The target was 7,8-dihydroneopterin aldolase.

Target sequence: MPDQILISDLLLRTIIGINEEEREKKQDVLINISMQVDLKAAGHSDQIKDAVNYRTITKEIIDLVEHSRFQLVETMAHEVARICLSDERVECAEVRIEKPGALRFARSVGVSVARRREDYQQ

Starting minibinder sequence: DEEIYRYNRRIMERALRRVGEEKFSDPELFERYLRFTAGNVERYLNFLVERGVPSPDEELEEDVFASMLRGYYDDFMLDLRRRARQ

Modelled complex:
């Protein structure tokens, strides 16, 4: 398995969805992230400069999501993954975003995306 | 569990003060917000206990808590506006 940095069960509130009620009232979103990063250099050197700053990435994700009004969870996941890829050492970002309680009989509904930097070229 | 809850509650109280200063000039309205959001705060604190040991990075923890509280503020303001239309 490739080396990964994990951000697990990040719970935030935001506007998400297309329904009239959803456009007015914030909902919980549960975010799980796996970033593929070769961790050997950081592990060898024990130097901060050789490590991806997941704290900064997390702060940017919080800011994006809190101030967003996405209609689709797919779009939110796409943009969260873009932030993860802002550090060039991140080769791939896997982002799962779930809306807990969106379906009464399901624990949650959501999407999982995997993104590489080339996915953002148009 | 009890130690984690107390720790998280301490950070939550700091975040509440920050949001209170940020969003409210009227202390009476802030008290109404606190009562309105008490259930949300309790659910969130219980969720955090289930996630285990808190991060030593209290500034990041407080930022996340404040973000959640600003969301509850938006809920509160929506509720006030809807009541004003009755």
């Amino acid at each position: 398995m490739p080396d990964q940095i994990l951000i697990s069960d990040l719970l935030l509130r935001t506007i998400i969805g297309i329904n009239e009620e959803e456009r007015e009232k914030k909902q919980d979103v549960l975010i799980n992230i796996s970033m593929q990063v070769d961790l050997k250099a950081a592990g060898h050197s024990d130097q901060i400069k050789d490590a991806v700053n997941y704290r900064t990435i997390t702060k940017e994700i919080i800011d994006l999501v809190e101030h967003s009004r996405f209609q689709l969870v797919e779009t939110m996941a796409h943009e969260v993954a873009r932030i993860c890829l802002s550090d060039e050492r991140v080769e791939c970002a896997e982002v799962r975003i779930e809306k807990p309680g969106a379906l009464r009989f399901a624990r949650s509904v959501g999407v999982s995306v995997a993104r590489r930097r080339e996915d953002y070229q148009q | 569990d009890e130690e984690i809850y107390r720790y998280n509650r301490r950070i939550m109280e700091r975040a509440l003060r920050r949001v209170g200063e940020e969003k409210f000039s009227d202390p009476e309205l802030f008290e109404r917000y606190l009562r309105f959001t008490a259930g949300n705060v309790e659910r969130y604190l219980n969720f955090l206990v289930e996630r285990g040991v808190p991060s030593p990075d209290e500034e990041l923890e407080e930022d996340v808590f404040a973000s959640m509280l600003r969301g509850y503020y938006d809920d509160f303001m929506l509720d006030l506006r809807r009541r004003a239309r009755q």

All structures and binding effects described here came from computation, not experiment.

The binder bearing D63K was predicted to stick to the target less well than the starting design, the first baseline. Asp63, in the binder's third helix, had formed a salt bridge with target Lys59. Lysine reversed the charge, probably turning attraction into repulsion, and the variant could not be placed reliably on the target.

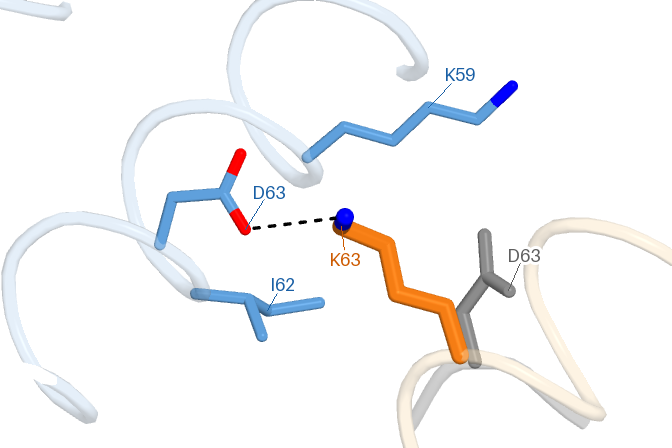
D63K, with the old side chain in gray, the new one in orange, and target Lys59, Ile62 and Asp63 in blue. In every panel, a dashed line is a polar contact in that particular model; the description keeps to bonds found in a majority of the models.

Per the model, Y44F probably impaired recognition of the target. Tyr44, in the binder's second helix, had rested against target Leu11. Phenylalanine kept the ring and lacked only the hydroxyl, yet no dependable binding arrangement emerged. The original contact did not explain this loss.

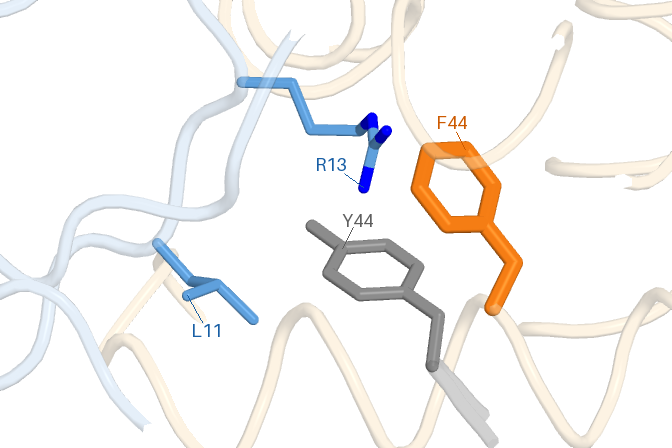
Y44F laid onto the baseline's pose, beside target Leu11 and Arg13.

With D75F, the modelled association seemed to deteriorate. Asp75, in the binder's third helix, had paired with the positive charge of target Arg13, whereas the variant's position on the target was uncertain. A large nonpolar ring may have been a poor match for such charged surroundings.

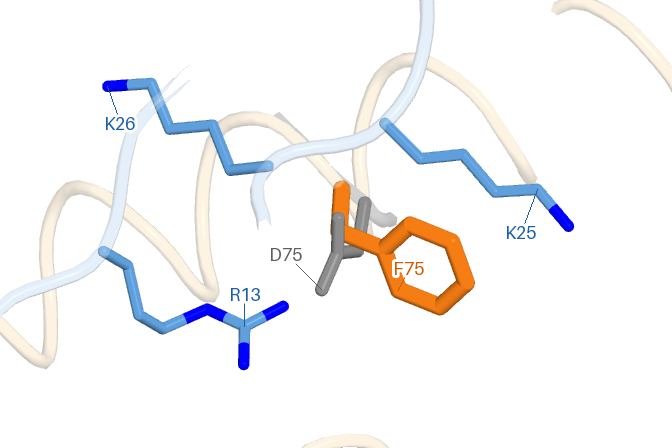
D75F near target Arg13, Lys25 and Lys26.

The F47R variant was expected to lose affinity for the target. Phe47, in the binder's second helix, had made a hydrophobic contact with target Leu11. Arginine gave no convincing complex, perhaps because a charged group is costly to bury against a leucine.

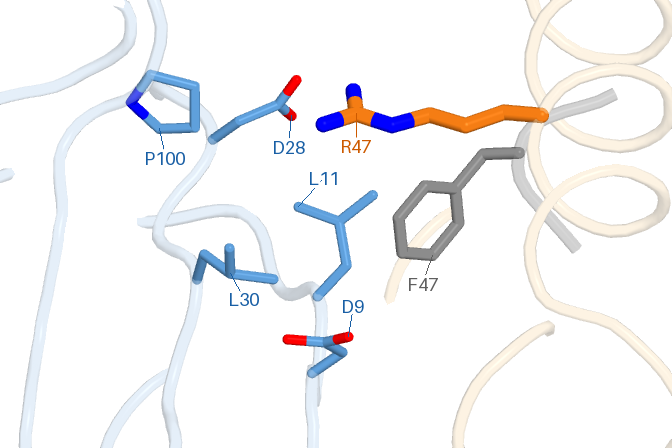
F47R among target Asp9, Leu11, Asp28, Leu30 and Pro100.

Carrying Y72Q, the binder was impaired in predicted binding relative to the baseline. Tyr72, in its third helix, had lain against target Arg13, and with glutamine the binding mode became unclear. An aromatic ring offers arginine a broad, flat surface, which the smaller amide probably could not supply.

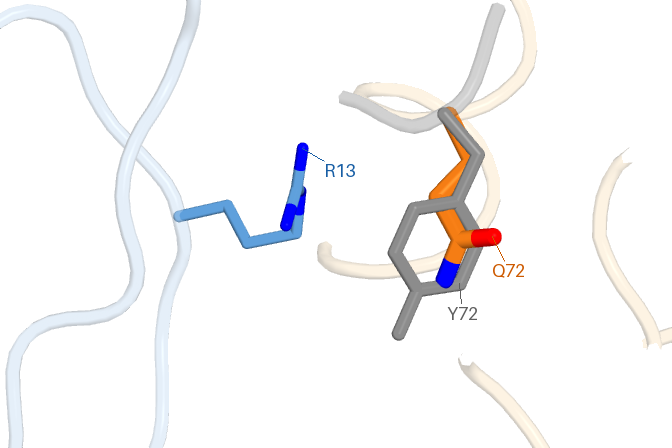
Y72Q beside target Arg13.

L60Q produced looser computed binding than the baseline. Leu60, in the binder's third helix, had nestled against target Thr58 and Lys59. Although polar, both residues have hydrocarbon portions that a leucine can cover. Glutamine was presumably less suited to that role, and no reliable placement was found.

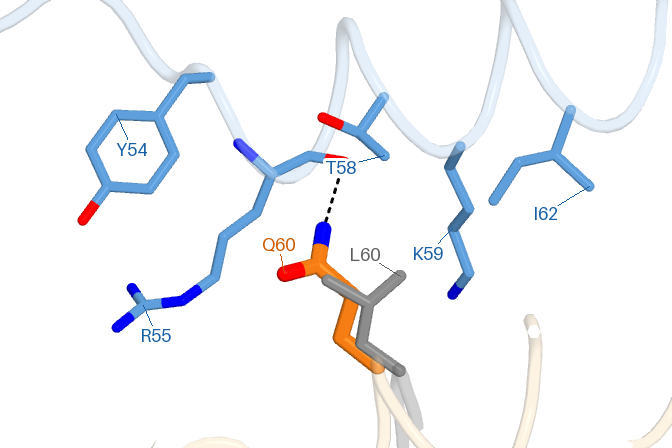
L60Q with target Tyr54, Arg55, Thr58, Lys59 and Ile62.

The binder bearing L78R was predicted to hold the target less firmly than the baseline. Leu78, in its third helix, had only grazed target Glu24 and Lys25, yet arginine left the complex poorly defined. Repulsion from Lys25 was possible, but so light a contact offered little explanation.

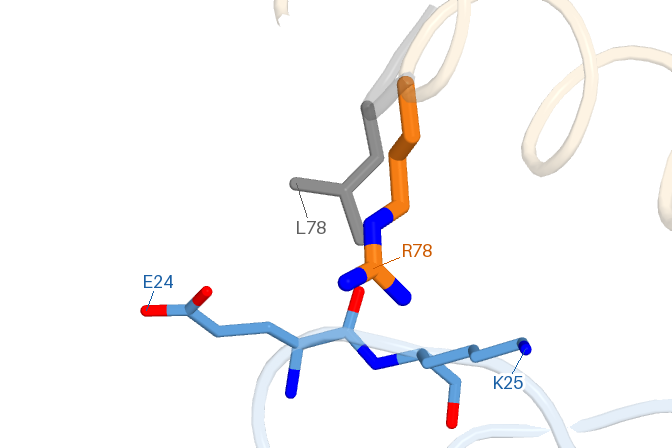
L78R next to target Glu24 and Lys25.

According to the model, R70Y probably weakened recognition of the target. Arg70, in the binder's third helix, had made a salt bridge with target Glu66. Neutral tyrosine could not replace that charge pairing, which may be why the variant had no trustworthy bound structure.

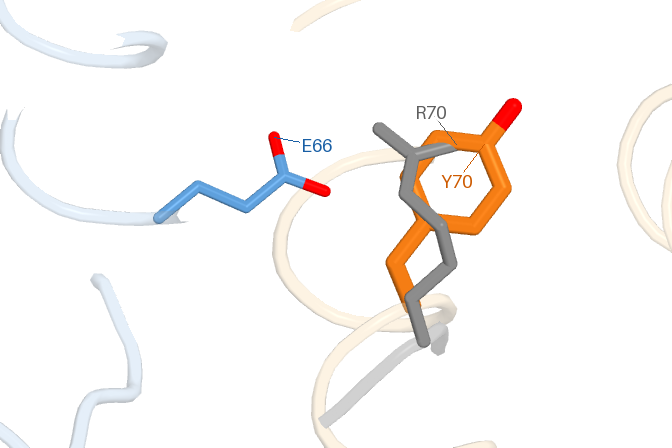
R70Y beside target Glu66.

With V64Y, the predicted association appeared to worsen. Val64, in the binder's third helix, had sat against Ile62 on a target helix. The variant could not be positioned with any certainty, suggesting that tyrosine was too bulky, or its tip too polar, for this hydrophobic spot.

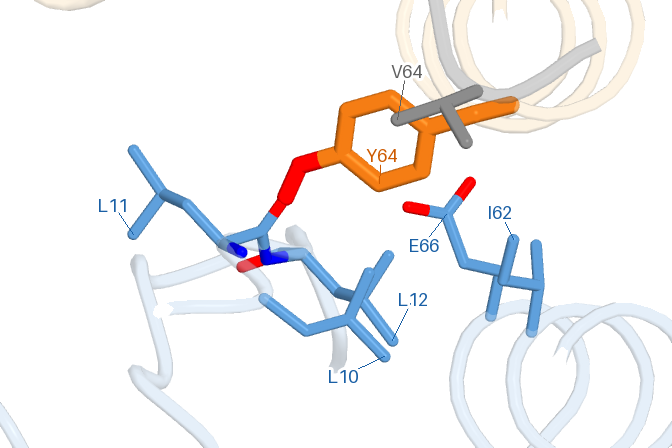
V64Y among target Leu10, Leu11, Leu12, Ile62 and Glu66.

The S67L variant was computed to lose affinity. Ser67, in the binder's third helix, had formed a hydrogen bond with target Glu66. Leucine removed the hydroxyl and added nonpolar bulk near a charged group, and either change could account for the absence of a well-defined complex.

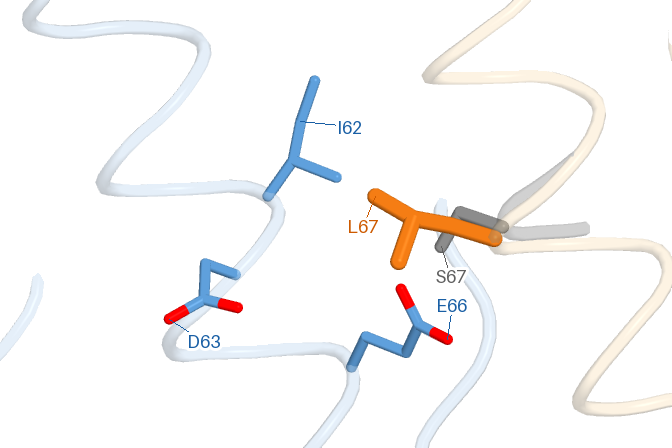
S67L laid onto the baseline's pose, near target Ile62, Asp63 and Glu66.

Carrying L60E, the binder fell behind the baseline in modelled binding. The fit of its Leu60 against target Thr58 and Lys59 gave way to an uncertain arrangement, even though glutamate could in principle pair with lysine. Together with L60Q, this suggested that the position needed nonpolar surface more than complementary charge.

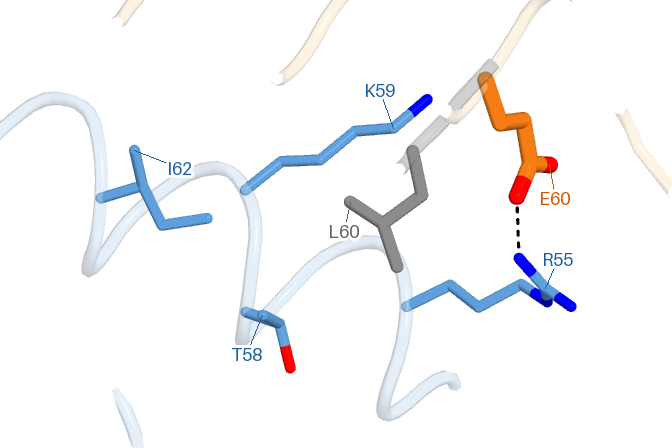
L60E with target Arg55, Thr58, Lys59 and Ile62.

Compared with the baseline, S67R produced looser predicted binding. Arginine might have replaced the hydrogen bond from binder Ser67 to target Glu66 with a salt bridge, but no credible complex resulted. Since leucine had also fared worse, the site probably favored a small side chain. The starting design remained the baseline.

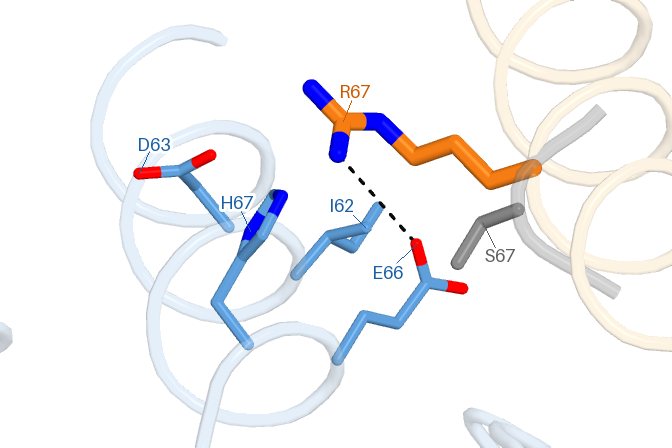
S67R near target Ile62, Asp63, Glu66 and His67.

The binder bearing V64I was predicted to stick to the target far better than the baseline. Where its Val64 had met target Ile62, isoleucine kept that contact and also reached target Leu10. Isoleucine shares valine's branching near the backbone but is one carbon larger, so it likely filled hydrophobic space without the crowding expected from tyrosine. The mutation was carried forward into a new baseline.

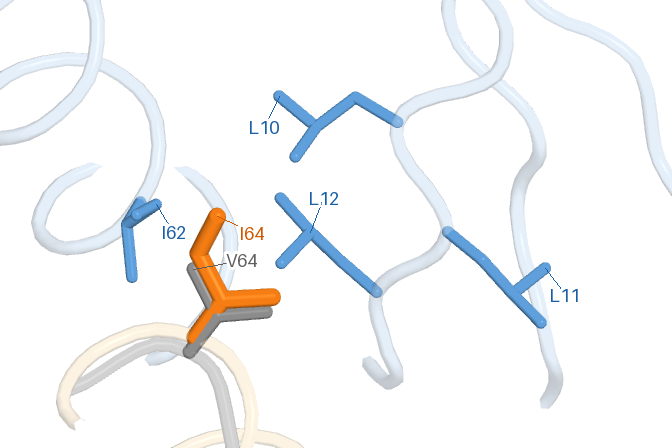
V64I among target Leu10, Leu11, Leu12 and Ile62.

Per the model, adding Y44R probably impaired recognition of the target. Arginine preserved the contact that binder Tyr44 had made with target Leu11 and added a hydrogen bond to that residue's backbone. Elsewhere, however, binder Met68 lost its packing against target Leu11 and Leu12, as did binder Leu78 against target Lys25. Those losses may have outweighed the new bond.

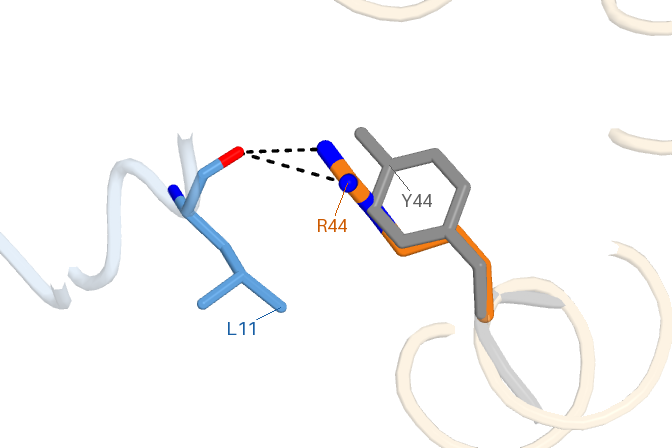
Y44R beside target Leu11.

With M68A, the computed association seemed to deteriorate sharply. Met68, in the binder's third helix, had stretched across Leu11, Leu12 and Arg13 on a target strand. Alanine merely brushed Arg13, and a salt bridge between binder Arg82 and target Glu21 also disappeared. A lone methyl group was probably too short to cover the strand.

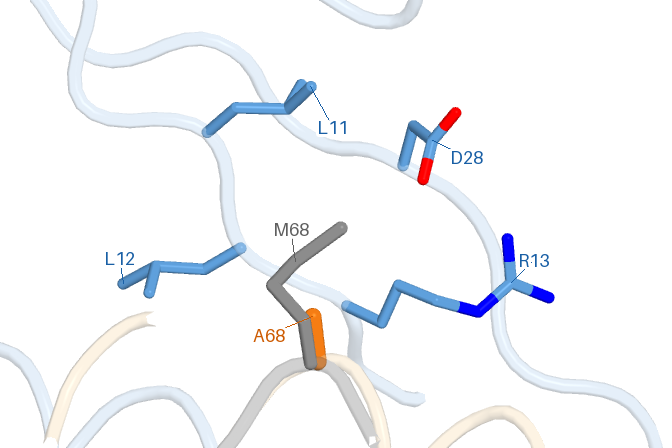
M68A with target Leu11, Leu12, Arg13 and Asp28.

The L78D variant was expected to lose a great deal of affinity. In this baseline, binder Leu78 had leaned on target Glu24 and Lys25, which aspartate hardly reached. Binder Arg82 also lost its salt bridges to target Glu21 and Glu24, and binder Asp74 no longer packed against target Lys26. A short, negative side chain near those glutamates may have unsettled this whole end of the interface.

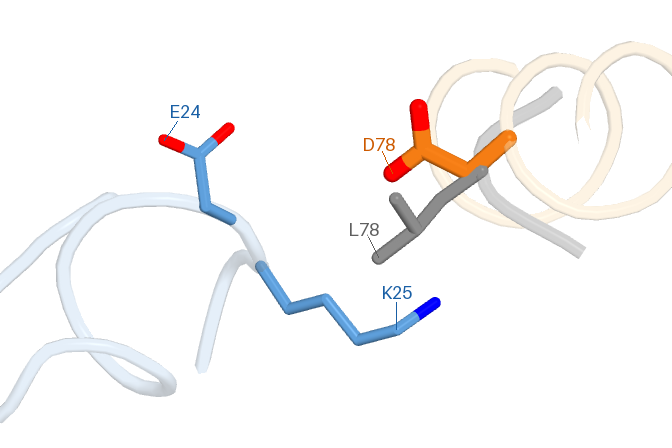
L78D next to target Glu24 and Lys25.

Carrying M68I, the binder was severely impaired in predicted binding relative to the baseline. Its Met68 had spanned target Leu11, Leu12 and Arg13, but isoleucine retained only Leu12. Hydrophobicity alone was apparently not enough, and as with alanine, the result pointed to the value of methionine's long, flexible chain.

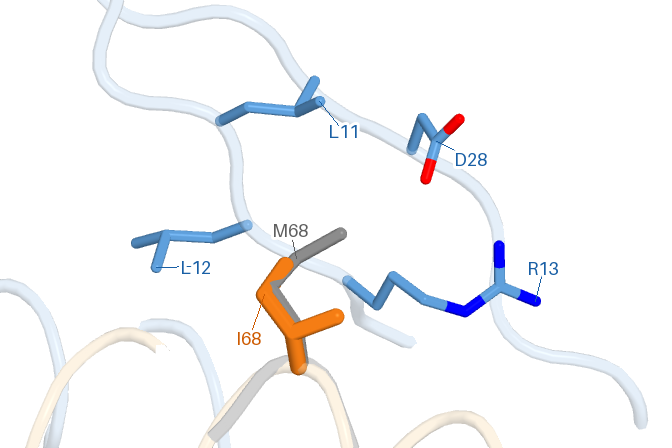
M68I with target Leu11, Leu12, Arg13 and Asp28.

D75N produced much tighter modelled binding than the baseline. The binder gave up the salt bridge from Asp75 to target Arg13, and Asn75 instead settled against Lys25 and Lys26 in a target loop, forming a hydrogen bond with the Lys26 backbone. Elsewhere, binder Phe47 gained contact with target Leu30, while binder Glu59 lost its salt bridge to target Lys59. Unlike aspartate or phenylalanine, asparagine has a side chain that donates hydrogen bonds, which plausibly suited the loop. D75N joined V64I in the baseline.

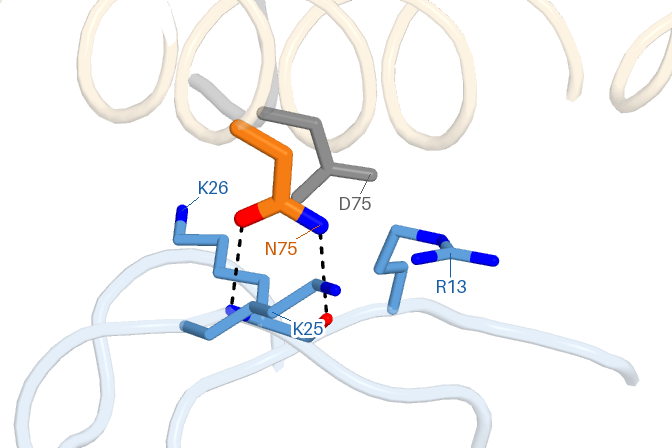
D75N near target Arg13, Lys25 and Lys26.

The binder bearing Y44R on this updated baseline was predicted to stick to the target less well than without it. Its Arg44 again kept tyrosine's contact with target Leu11 and bonded to the backbone there, and again binder Met68 lost its hold on target Leu11 and Leu12. The repetition suggested that this local gain came at the expense of more valuable packing nearby, and the mutation was not kept.

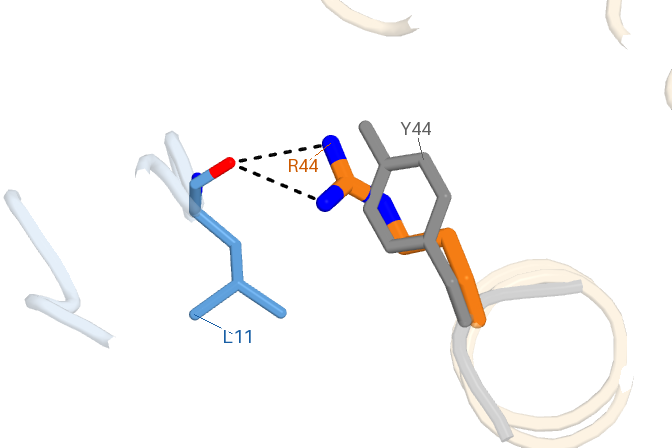
Y44R shown with target Leu11.

The best design overall carried V64I and D75N. It was predicted to bind far better than the starting design, and its interface was modelled with confidence.

Final sequence: DEEIYRYNRRIMERALRRVGEEKFSDPELFERYLRFTAGNVERYLNFLVERGVPSPDEELEEDIFASMLRGYYDNFMLDLRRRARQ

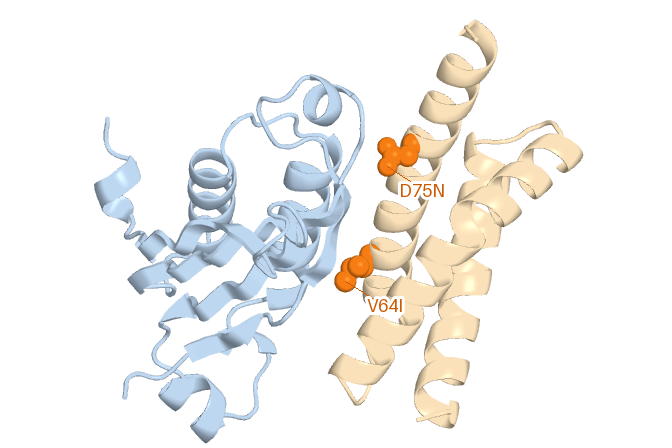
The whole final complex, with the target in pale blue, the binder in pale orange, and the side chains changed by V64I and D75N as orange spheres.

Taken together, the predictions favored a binder that covered the target's Leu10 to Arg13 strand and the helix bearing Ile62 with closely fitted, largely nonpolar side chains. On the binder, that meant isoleucine at 64, a long, flexible methionine at 68, leucine at 60, and the aromatic rings of Tyr44, Phe47 and Tyr72. Near target Glu24 to Lys26, they favored leucine at binder position 78 and, at 75, a neutral amide able to bond to the backbone. They also favored a small hydrogen-bonding Ser67 and a positive Arg70 facing target Glu66, and a negative binder Asp63 facing target Lys59. Salt bridges from binder Asp57 and Glu59 to target Arg55, and from binder Arg82 to target Glu21 and Glu24, were present but never tested directly.

The predictions disfavored reversing or removing the charges at binder positions 63 and 70, placing polar or charged residues at 47, 60 or 78, and adding much bulk at 64, 67 or 75. They also went against shortening the side chain at 68 and replacing the tyrosines at 44 or 72, even when arginine at 44 brought a new hydrogen bond.